A lone aspartate sits on a helix in the middle of the largely hydrophobic site that this 79-residue minibinder covers. The target is a pyridoxamine kinase/phosphomethylpyrimidine kinase domain-containing protein from an uncultured Parabacteroides species. All structures and binding outcomes here are computed predictions, with no assay behind them.

Target: MLGEAYLEGPYTKEYIESLLRRLSREIGPKKVVITGVYFDDVHLGAAVYNADTDQVDYAFSHRIDGYYHGTGDVFASAVLAAVLSGSGLKEAIEIAVNFTVGSIKRTKEAQTDIRFGVNFEAGLKDLANILNK

Starting binder: QHGLYFPPRATLSRDDFRSPEEAFRTSLLALVEEDRLAPPGGARAVEVDDDLLILAPSDPDRPRREAFLARVDEFAARV

The aspartate is the target's Asp73, which forms salt bridges with the binder's Arg44 and Arg65. The binder's first helix lies across the target's Ser77 and Leu80, and its second runs along the loop carrying the target's Phe120. Its third strand pairs with the target's strand around Val33. Every edit below is to the binder.

## Trial 1: Pro7 and Phe68

Changing Pro7 to Gly and Phe68 to Leu leaves the ranking essentially unchanged. Loop position 7 has no lasting target contact either way. On the second helix, Phe68 spreads over the target's His69, Gly70, Asp73, Val74, Gly117 and Phe120, whereas leucine reaches only Phe120. A smaller hydrophobic residue appears to suffice here. The starting sequence remains the best design so far.

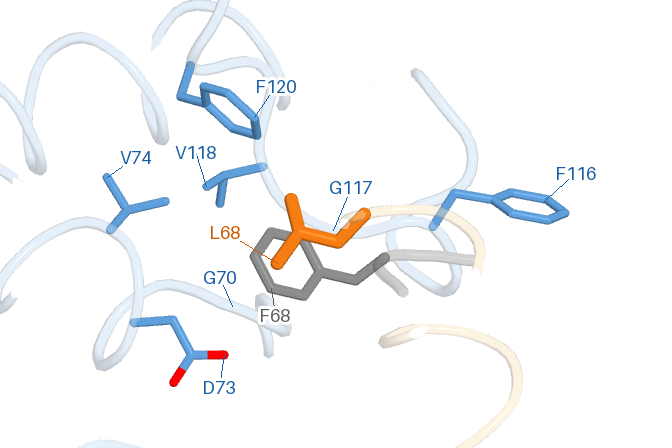
Phe68 to Leu near the target's Asp73, Val74 and Phe120, with the old side chain gray, the new one orange and target residues blue. In every panel, a dashed line is a polar contact in that particular model; the text goes by what most predictions agree on, which may be fewer bonds.

## Trial 2: Pro20 and Glu47

Pro20 to Phe with Glu47 to Gln makes no real difference to predicted binding, and neither is kept. On the first helix, the new ring retains the target's Leu131, gives up Asn132 and adds Ala81, Leu127 and Ala128. The binder's neighboring Glu21, Ala23 and Phe24 lose contacts, which may cancel the gain. Gln47 touches the target's Pro29 just as glutamate does.

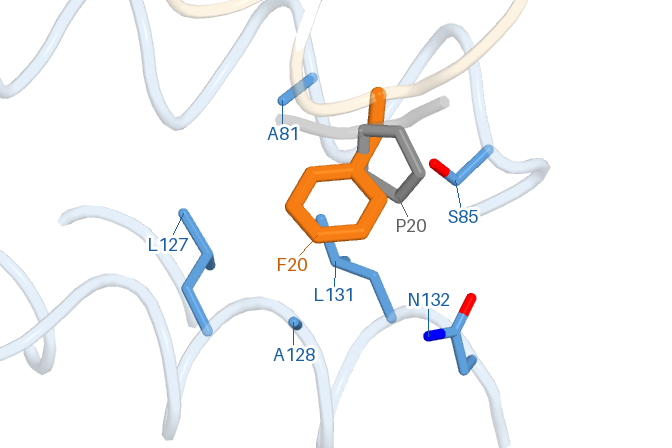
Pro20 to Phe beside the target's Ala81, Leu127, Ala128 and Leu131.

## Trial 3: Tyr5

With Tyr5 changed to His, the design ranks level with the start, which stays in place. Tyrosine in this loop only grazes the target's N-terminus, while histidine forms a backbone hydrogen bond with the target's Met1. A bond to a chain end, which is often mobile, may be worth little.

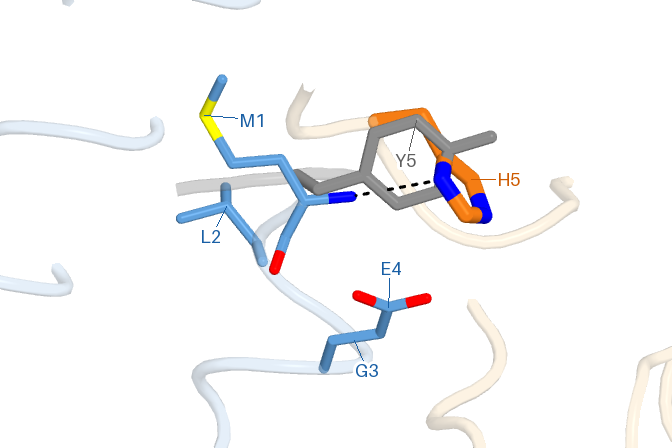
Tyr5 to His next to the target's Met1, Leu2, Gly3 and Glu4.

## Trial 4: Leu53

Leu53 to Tyr is predicted to improve binding. Both residues, on the third strand, lie against the target's Leu23, Ile27 and Pro29 and make backbone hydrogen bonds to its Lys31 and Val33. Since the partners are the same, the broad aromatic ring plausibly covers this hydrophobic patch more fully. The binder's Tyr5, Ala43 and Val48 also pick up the target's Gly3, Tyr6 and Leu80, respectively. The Tyr53 variant becomes the best design so far.

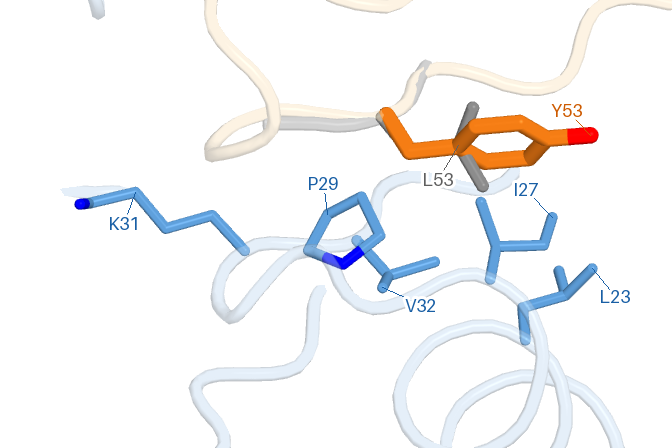
Leu53 to Tyr against the target's Leu23, Ile27 and Pro29.

## Trial 5: Ala56

Ala56 to Val neither raises nor lowers the ranking appreciably, so alanine stays. Alanine at this third-strand position just brushes the target's Thr35, Gly72 and Ala76, and valine settles against Gly72. There seems to be room for a branched side chain, but little reward for it.

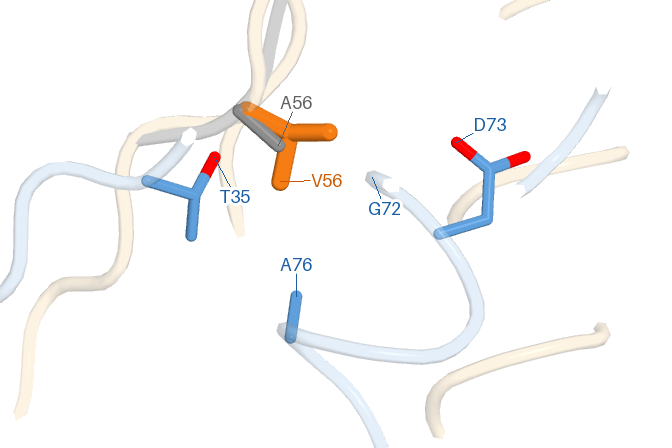
Ala56 to Val among the target's Thr35, Gly72, Asp73 and Ala76.

## Trial 6: Leu31 and Tyr53

Together, Leu31 to Arg and Tyr53 to His are predicted to impair binding, and both are discarded. On the first helix, Leu31 rests against the target's Asp73; arginine adds a salt bridge to it and reaches Ala76. His53 preserves the strand pairing and the target's Pro29 but lets go of Leu23 and Ile27, as does the binder's Phe6. Uncovering that hydrophobic patch with a smaller, more polar ring is a likely cost, though the arginine could also contribute.

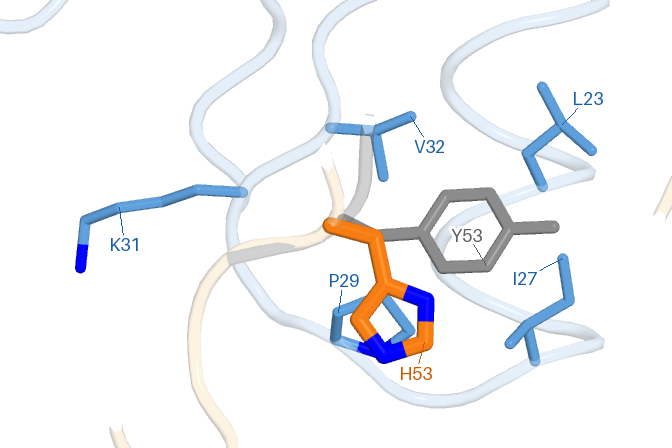
Tyr53 to His near the target's Leu23, Ile27 and Pro29.

## Trial 7: Leu52

The ranking holds steady when Leu52 is changed to Pro, and the edit is not adopted. Leucine on the third strand touches the target's Lys31, Leu80 and Val83, but proline meets only Pro29, and the binder shifts position. The binder's Leu12 now reaches the target's Leu84, and its Arg14 hydrogen bonds to the target's Val83 backbone, perhaps making up the loss.

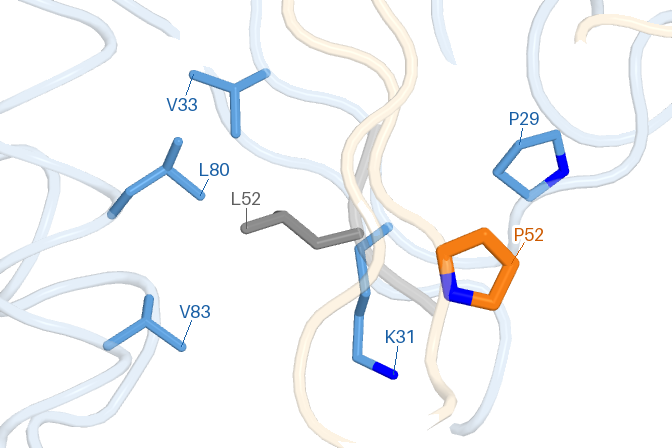
Leu52 to Pro with the target's Pro29, Lys31, Leu80 and Val83.

## Trial 8: Leu4 and Ala43

Leu4 to Arg plus Ala43 to Met yields a tie with the best design so far, which is retained. Leu4 leans on the target's Arg22, whereas arginine in this loop finds no stable partner. On the second strand, methionine touches the target's Tyr6 as alanine does. Neither the lost contact nor the added length seems to matter much.

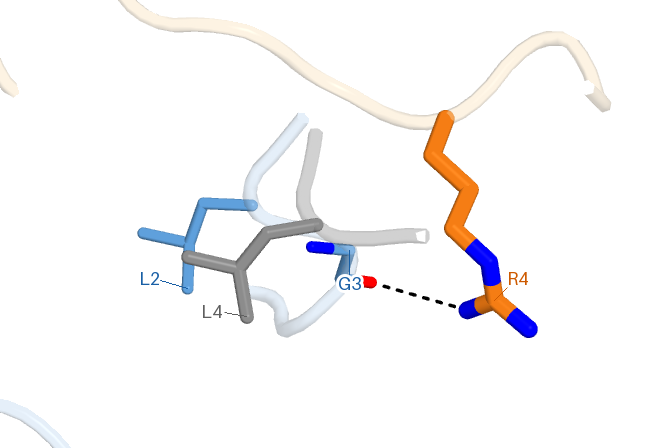
Leu4 to Arg near the target's Leu2 and Gly3, with the old binder superimposed on the new pose.

## Trial 9: Phe6 and Leu55

Phe6 to Leu and Leu55 to Glu leave predicted binding much as it is, and are set aside. Loop residue 6 keeps the target's Ile27 but loses Leu23 and Glu26. Glu55 gives up the target's Ile34 and hydrogen bonds to its Met1 backbone. The strand pairing with the target's Val33 and Thr35 survives, which may explain why a charged side chain is tolerated.

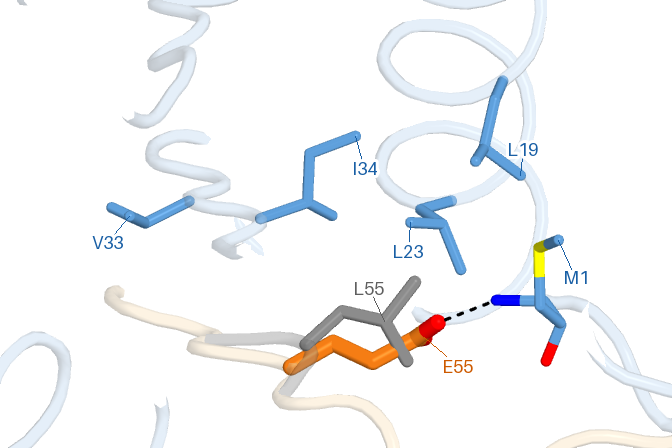
Leu55 to Glu near the target's Met1, Val33 and Ile34.

## Trial 10: Leu31 and Phe68

A design combining Leu31 to Arg with Phe68 to Tyr ranks worse and is dropped. Arg31 again forms a salt bridge with the target's Asp73. Tyr68 hydrogen bonds to that same aspartate and touches the target's Phe116 and Gly117, but leaves His69 and Phe120. Extra polar partners for Asp73 may not repay the cost of shedding water, or of losing the Phe120 contact. Arg31 is a suspect, shared with trial 6, but it is not tested alone.

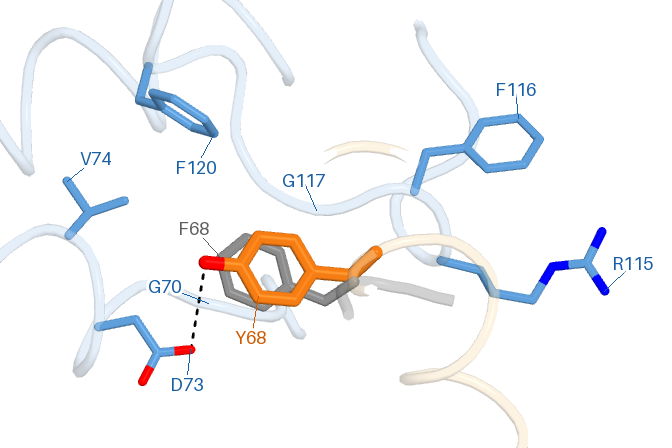
Phe68 to Tyr beside the target's Asp73, Phe116, Gly117 and Phe120.

## Trial 11: Ser27 and Arg71

Little changes in the ranking with Ser27 to Pro and Arg71 to His, so neither carries forward. Proline in the first helix keeps the target's Leu80 but lacks serine's hydrogen bond to Ser77. On the second helix, His71 trades arginine's salt bridge with the target's Glu121 for a hydrogen bond, touches Phe120 and bonds to the Phe116 backbone. Both original polar links look replaceable.

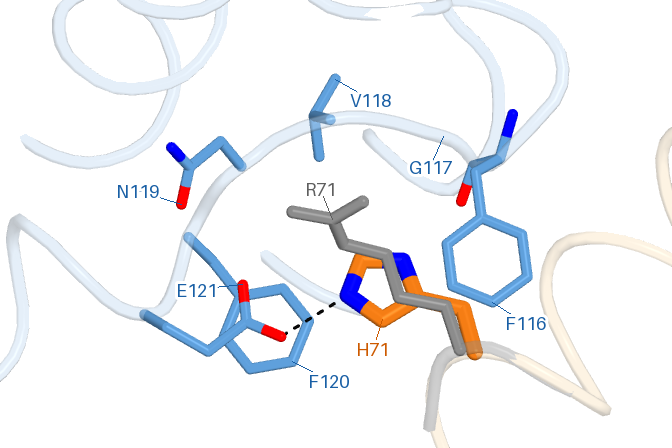
Arg71 to His along the target's Phe116, Phe120 and Glu121.

## Trial 12: Asp51 and Arg64

Asp51 to Glu paired with Arg64 to Asp has no clear effect on predicted binding, and the pair is not kept. On the third strand, Glu51 retains backbone pairing with the target's Lys31 but loses the salt bridge and the backbone bond to Lys30. Second-helix residue 64 moves from the target's His69 to Arg115 without forming a salt bridge. These charges are probably of secondary importance.

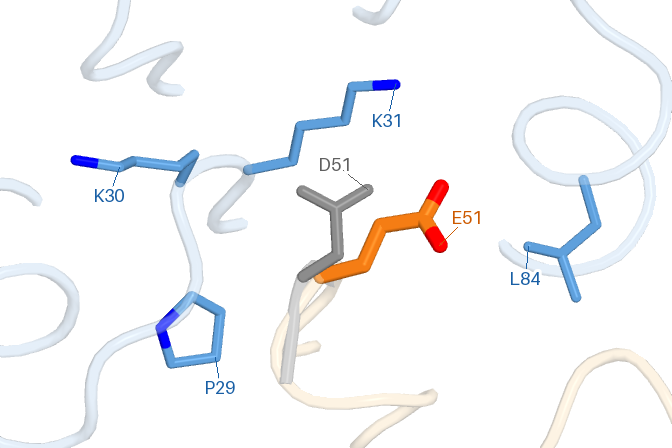
Asp51 to Glu by the target's Pro29, Lys30 and Lys31.

## Trial 13: Leu52 and Arg71

Leu52 to Pro, this time with Arg71 to Phe, ranks on a par with the best design so far and does not replace it. Proline again contacts only the target's Pro29, and the binder shifts. Phe71 gives up the Glu121 salt bridge to lie against the target's Phe116 and Phe120. Aromatic contact may stand in for the charge pair.

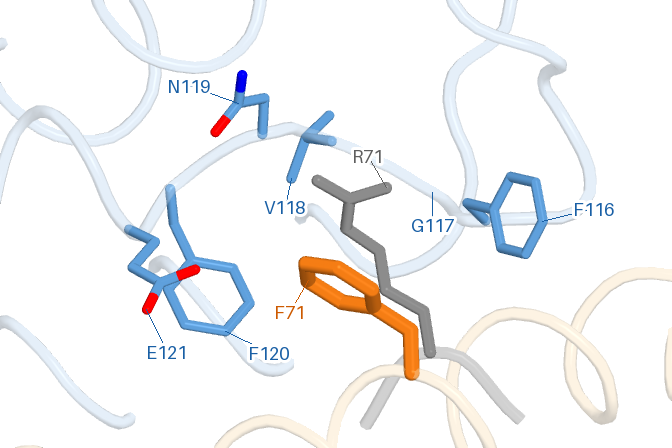
Arg71 to Phe near the target's Phe116, Phe120 and Glu121.

## Trial 14: Leu28 and Glu47

Editing Leu28 to Met and Glu47 to Asp brings no predicted gain or loss, and both revert. On the first helix, flexible methionine keeps leucine's contacts with the target's Asp73 and Phe120 and also presses against Val74 and Ser77. The shorter Asp47, on the second strand, slips off the target's Pro29 and only skims Ile27. These differences may be too small to count, or may offset each other.

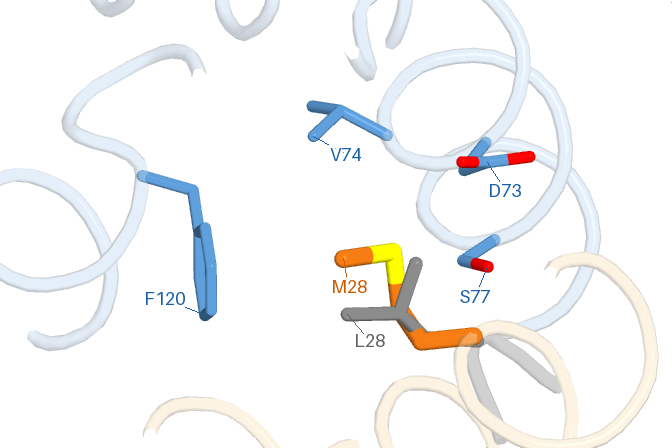
Leu28 to Met among the target's Asp73, Val74, Ser77 and Phe120.

## Trial 15: Phe24 and Phe68

Phe24 to Leu with Phe68 to Arg is predicted to impair binding, so both phenylalanines stay. From the first helix, Phe24 fills a pocket lined by the target's Val74, Ser77, Ala78, Phe99, Phe120, Leu124 and Leu127; leucine reaches only Ser77. Arg68 forms a salt bridge with the target's Asp73 but abandons His69, Gly70 and Phe120. An underfilled pocket and a charge beside hydrophobic surface are both plausible causes, and this trial cannot separate them.

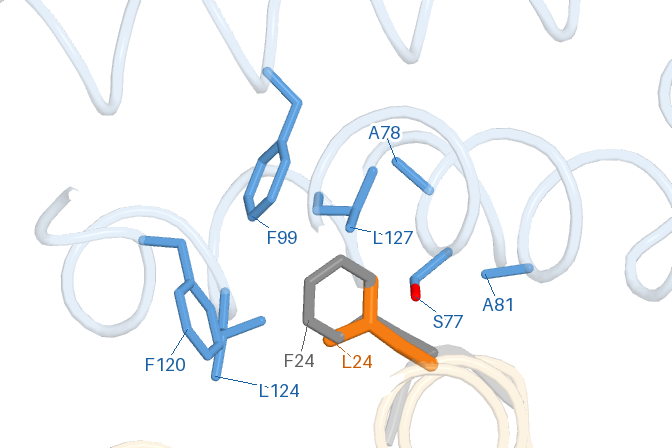
Phe24 to Leu facing the target's Ser77, Phe99, Phe120, Leu124 and Leu127.

## Trial 16: Leu52

Leu52 to Ile comes out even in the ranking, and leucine is retained. Isoleucine touches the same target residues, Lys31, Leu80 and Val83. The two side chains match in size and hydrophobicity, and this spot appears indifferent to where they branch.

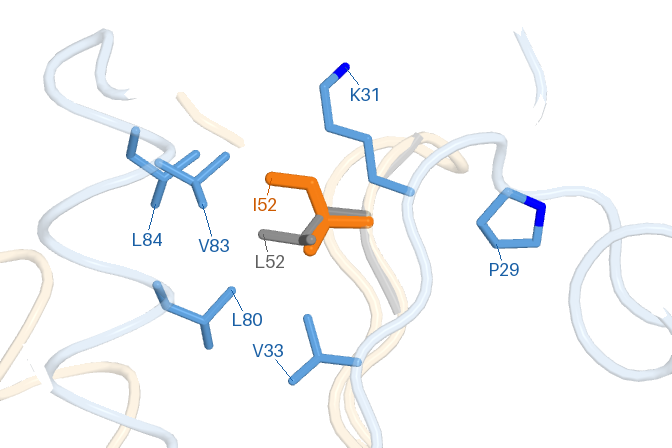
Leu52 to Ile against the target's Lys31, Leu80 and Val83.

## Trial 17: Leu31 and Ile54

With Leu31 to Asn and Ile54 to Leu, the design ranks better, and both edits are kept. Residue 31 leaves the target's Asp73 and hydrogen bonds to Ser77, while the binder's Ser27 loses its own bond to that serine. On the third strand, Leu54 keeps isoleucine's contacts with the target's Val33, Ala76, Val79 and Leu80 and adds Thr35. A small neutral amide may suit this polar spot better than leucine, and Leu54 may fit more snugly between the target's strand and helix. Either or both could account for the gain.

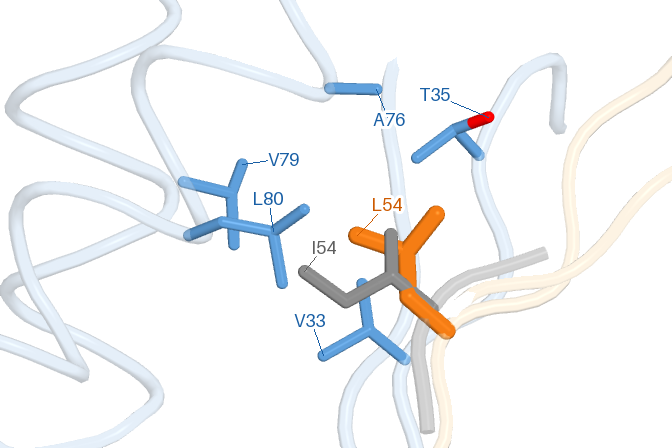
Ile54 to Leu among the target's Val33, Thr35, Ala76, Val79 and Leu80.

## The resulting design

The best design overall carries Leu53 to Tyr, Leu31 to Asn and Ile54 to Leu. It ranks far better than the start, and its interface is predicted with confidence.

Final binder: QHGLYFPPRATLSRDDFRSPEEAFRTSLLANVEEDRLAPPGGARAVEVDDDLYLLAPSDPDRPRREAFLARVDEFAARV

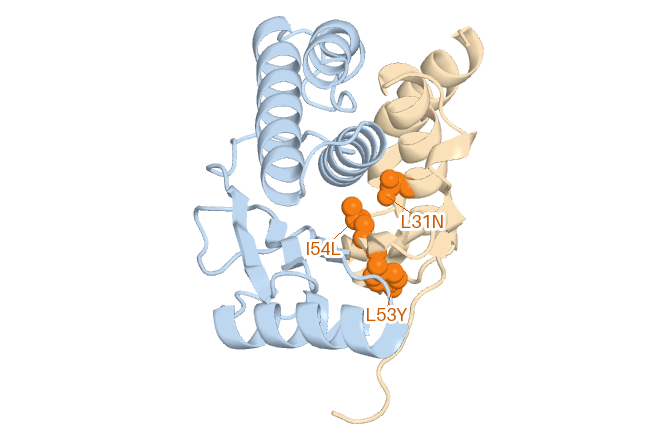
The final complex, with the target pale blue, the binder pale orange and the side chains that differ from the start as orange spheres.

## What the predictions favor

The predictions favor a binder whose residues 51 to 55 pair with the target's strand from Lys30 to Thr35, with side chains covering the hydrophobic surface on either side. Tyrosine at 53, over the target's Leu23, Ile27 and Pro29, is the only gain traced to a single edit. Position 54 suits an aliphatic residue, with leucine favored in combination with a neutral Asn31 directed at the target's Ser77.

On the helices, the predictions favor keeping Phe24 in the pocket by the target's Phe99 and Leu124, and nonpolar residues at 28 and 68 against its Phe120. Binder positions 5, 20, 47, 52 and 71 tolerate the changes tried.

The main thing to avoid appears to be adding partners for the target's Asp73 at the expense of hydrophobic contact. Designs with Arg31, Tyr68 or Arg68 all rank worse despite new bonds to it, as do those that shrink the ring at 53 or remove it at 24. Each of these edits comes paired with another, so the warnings remain inferences.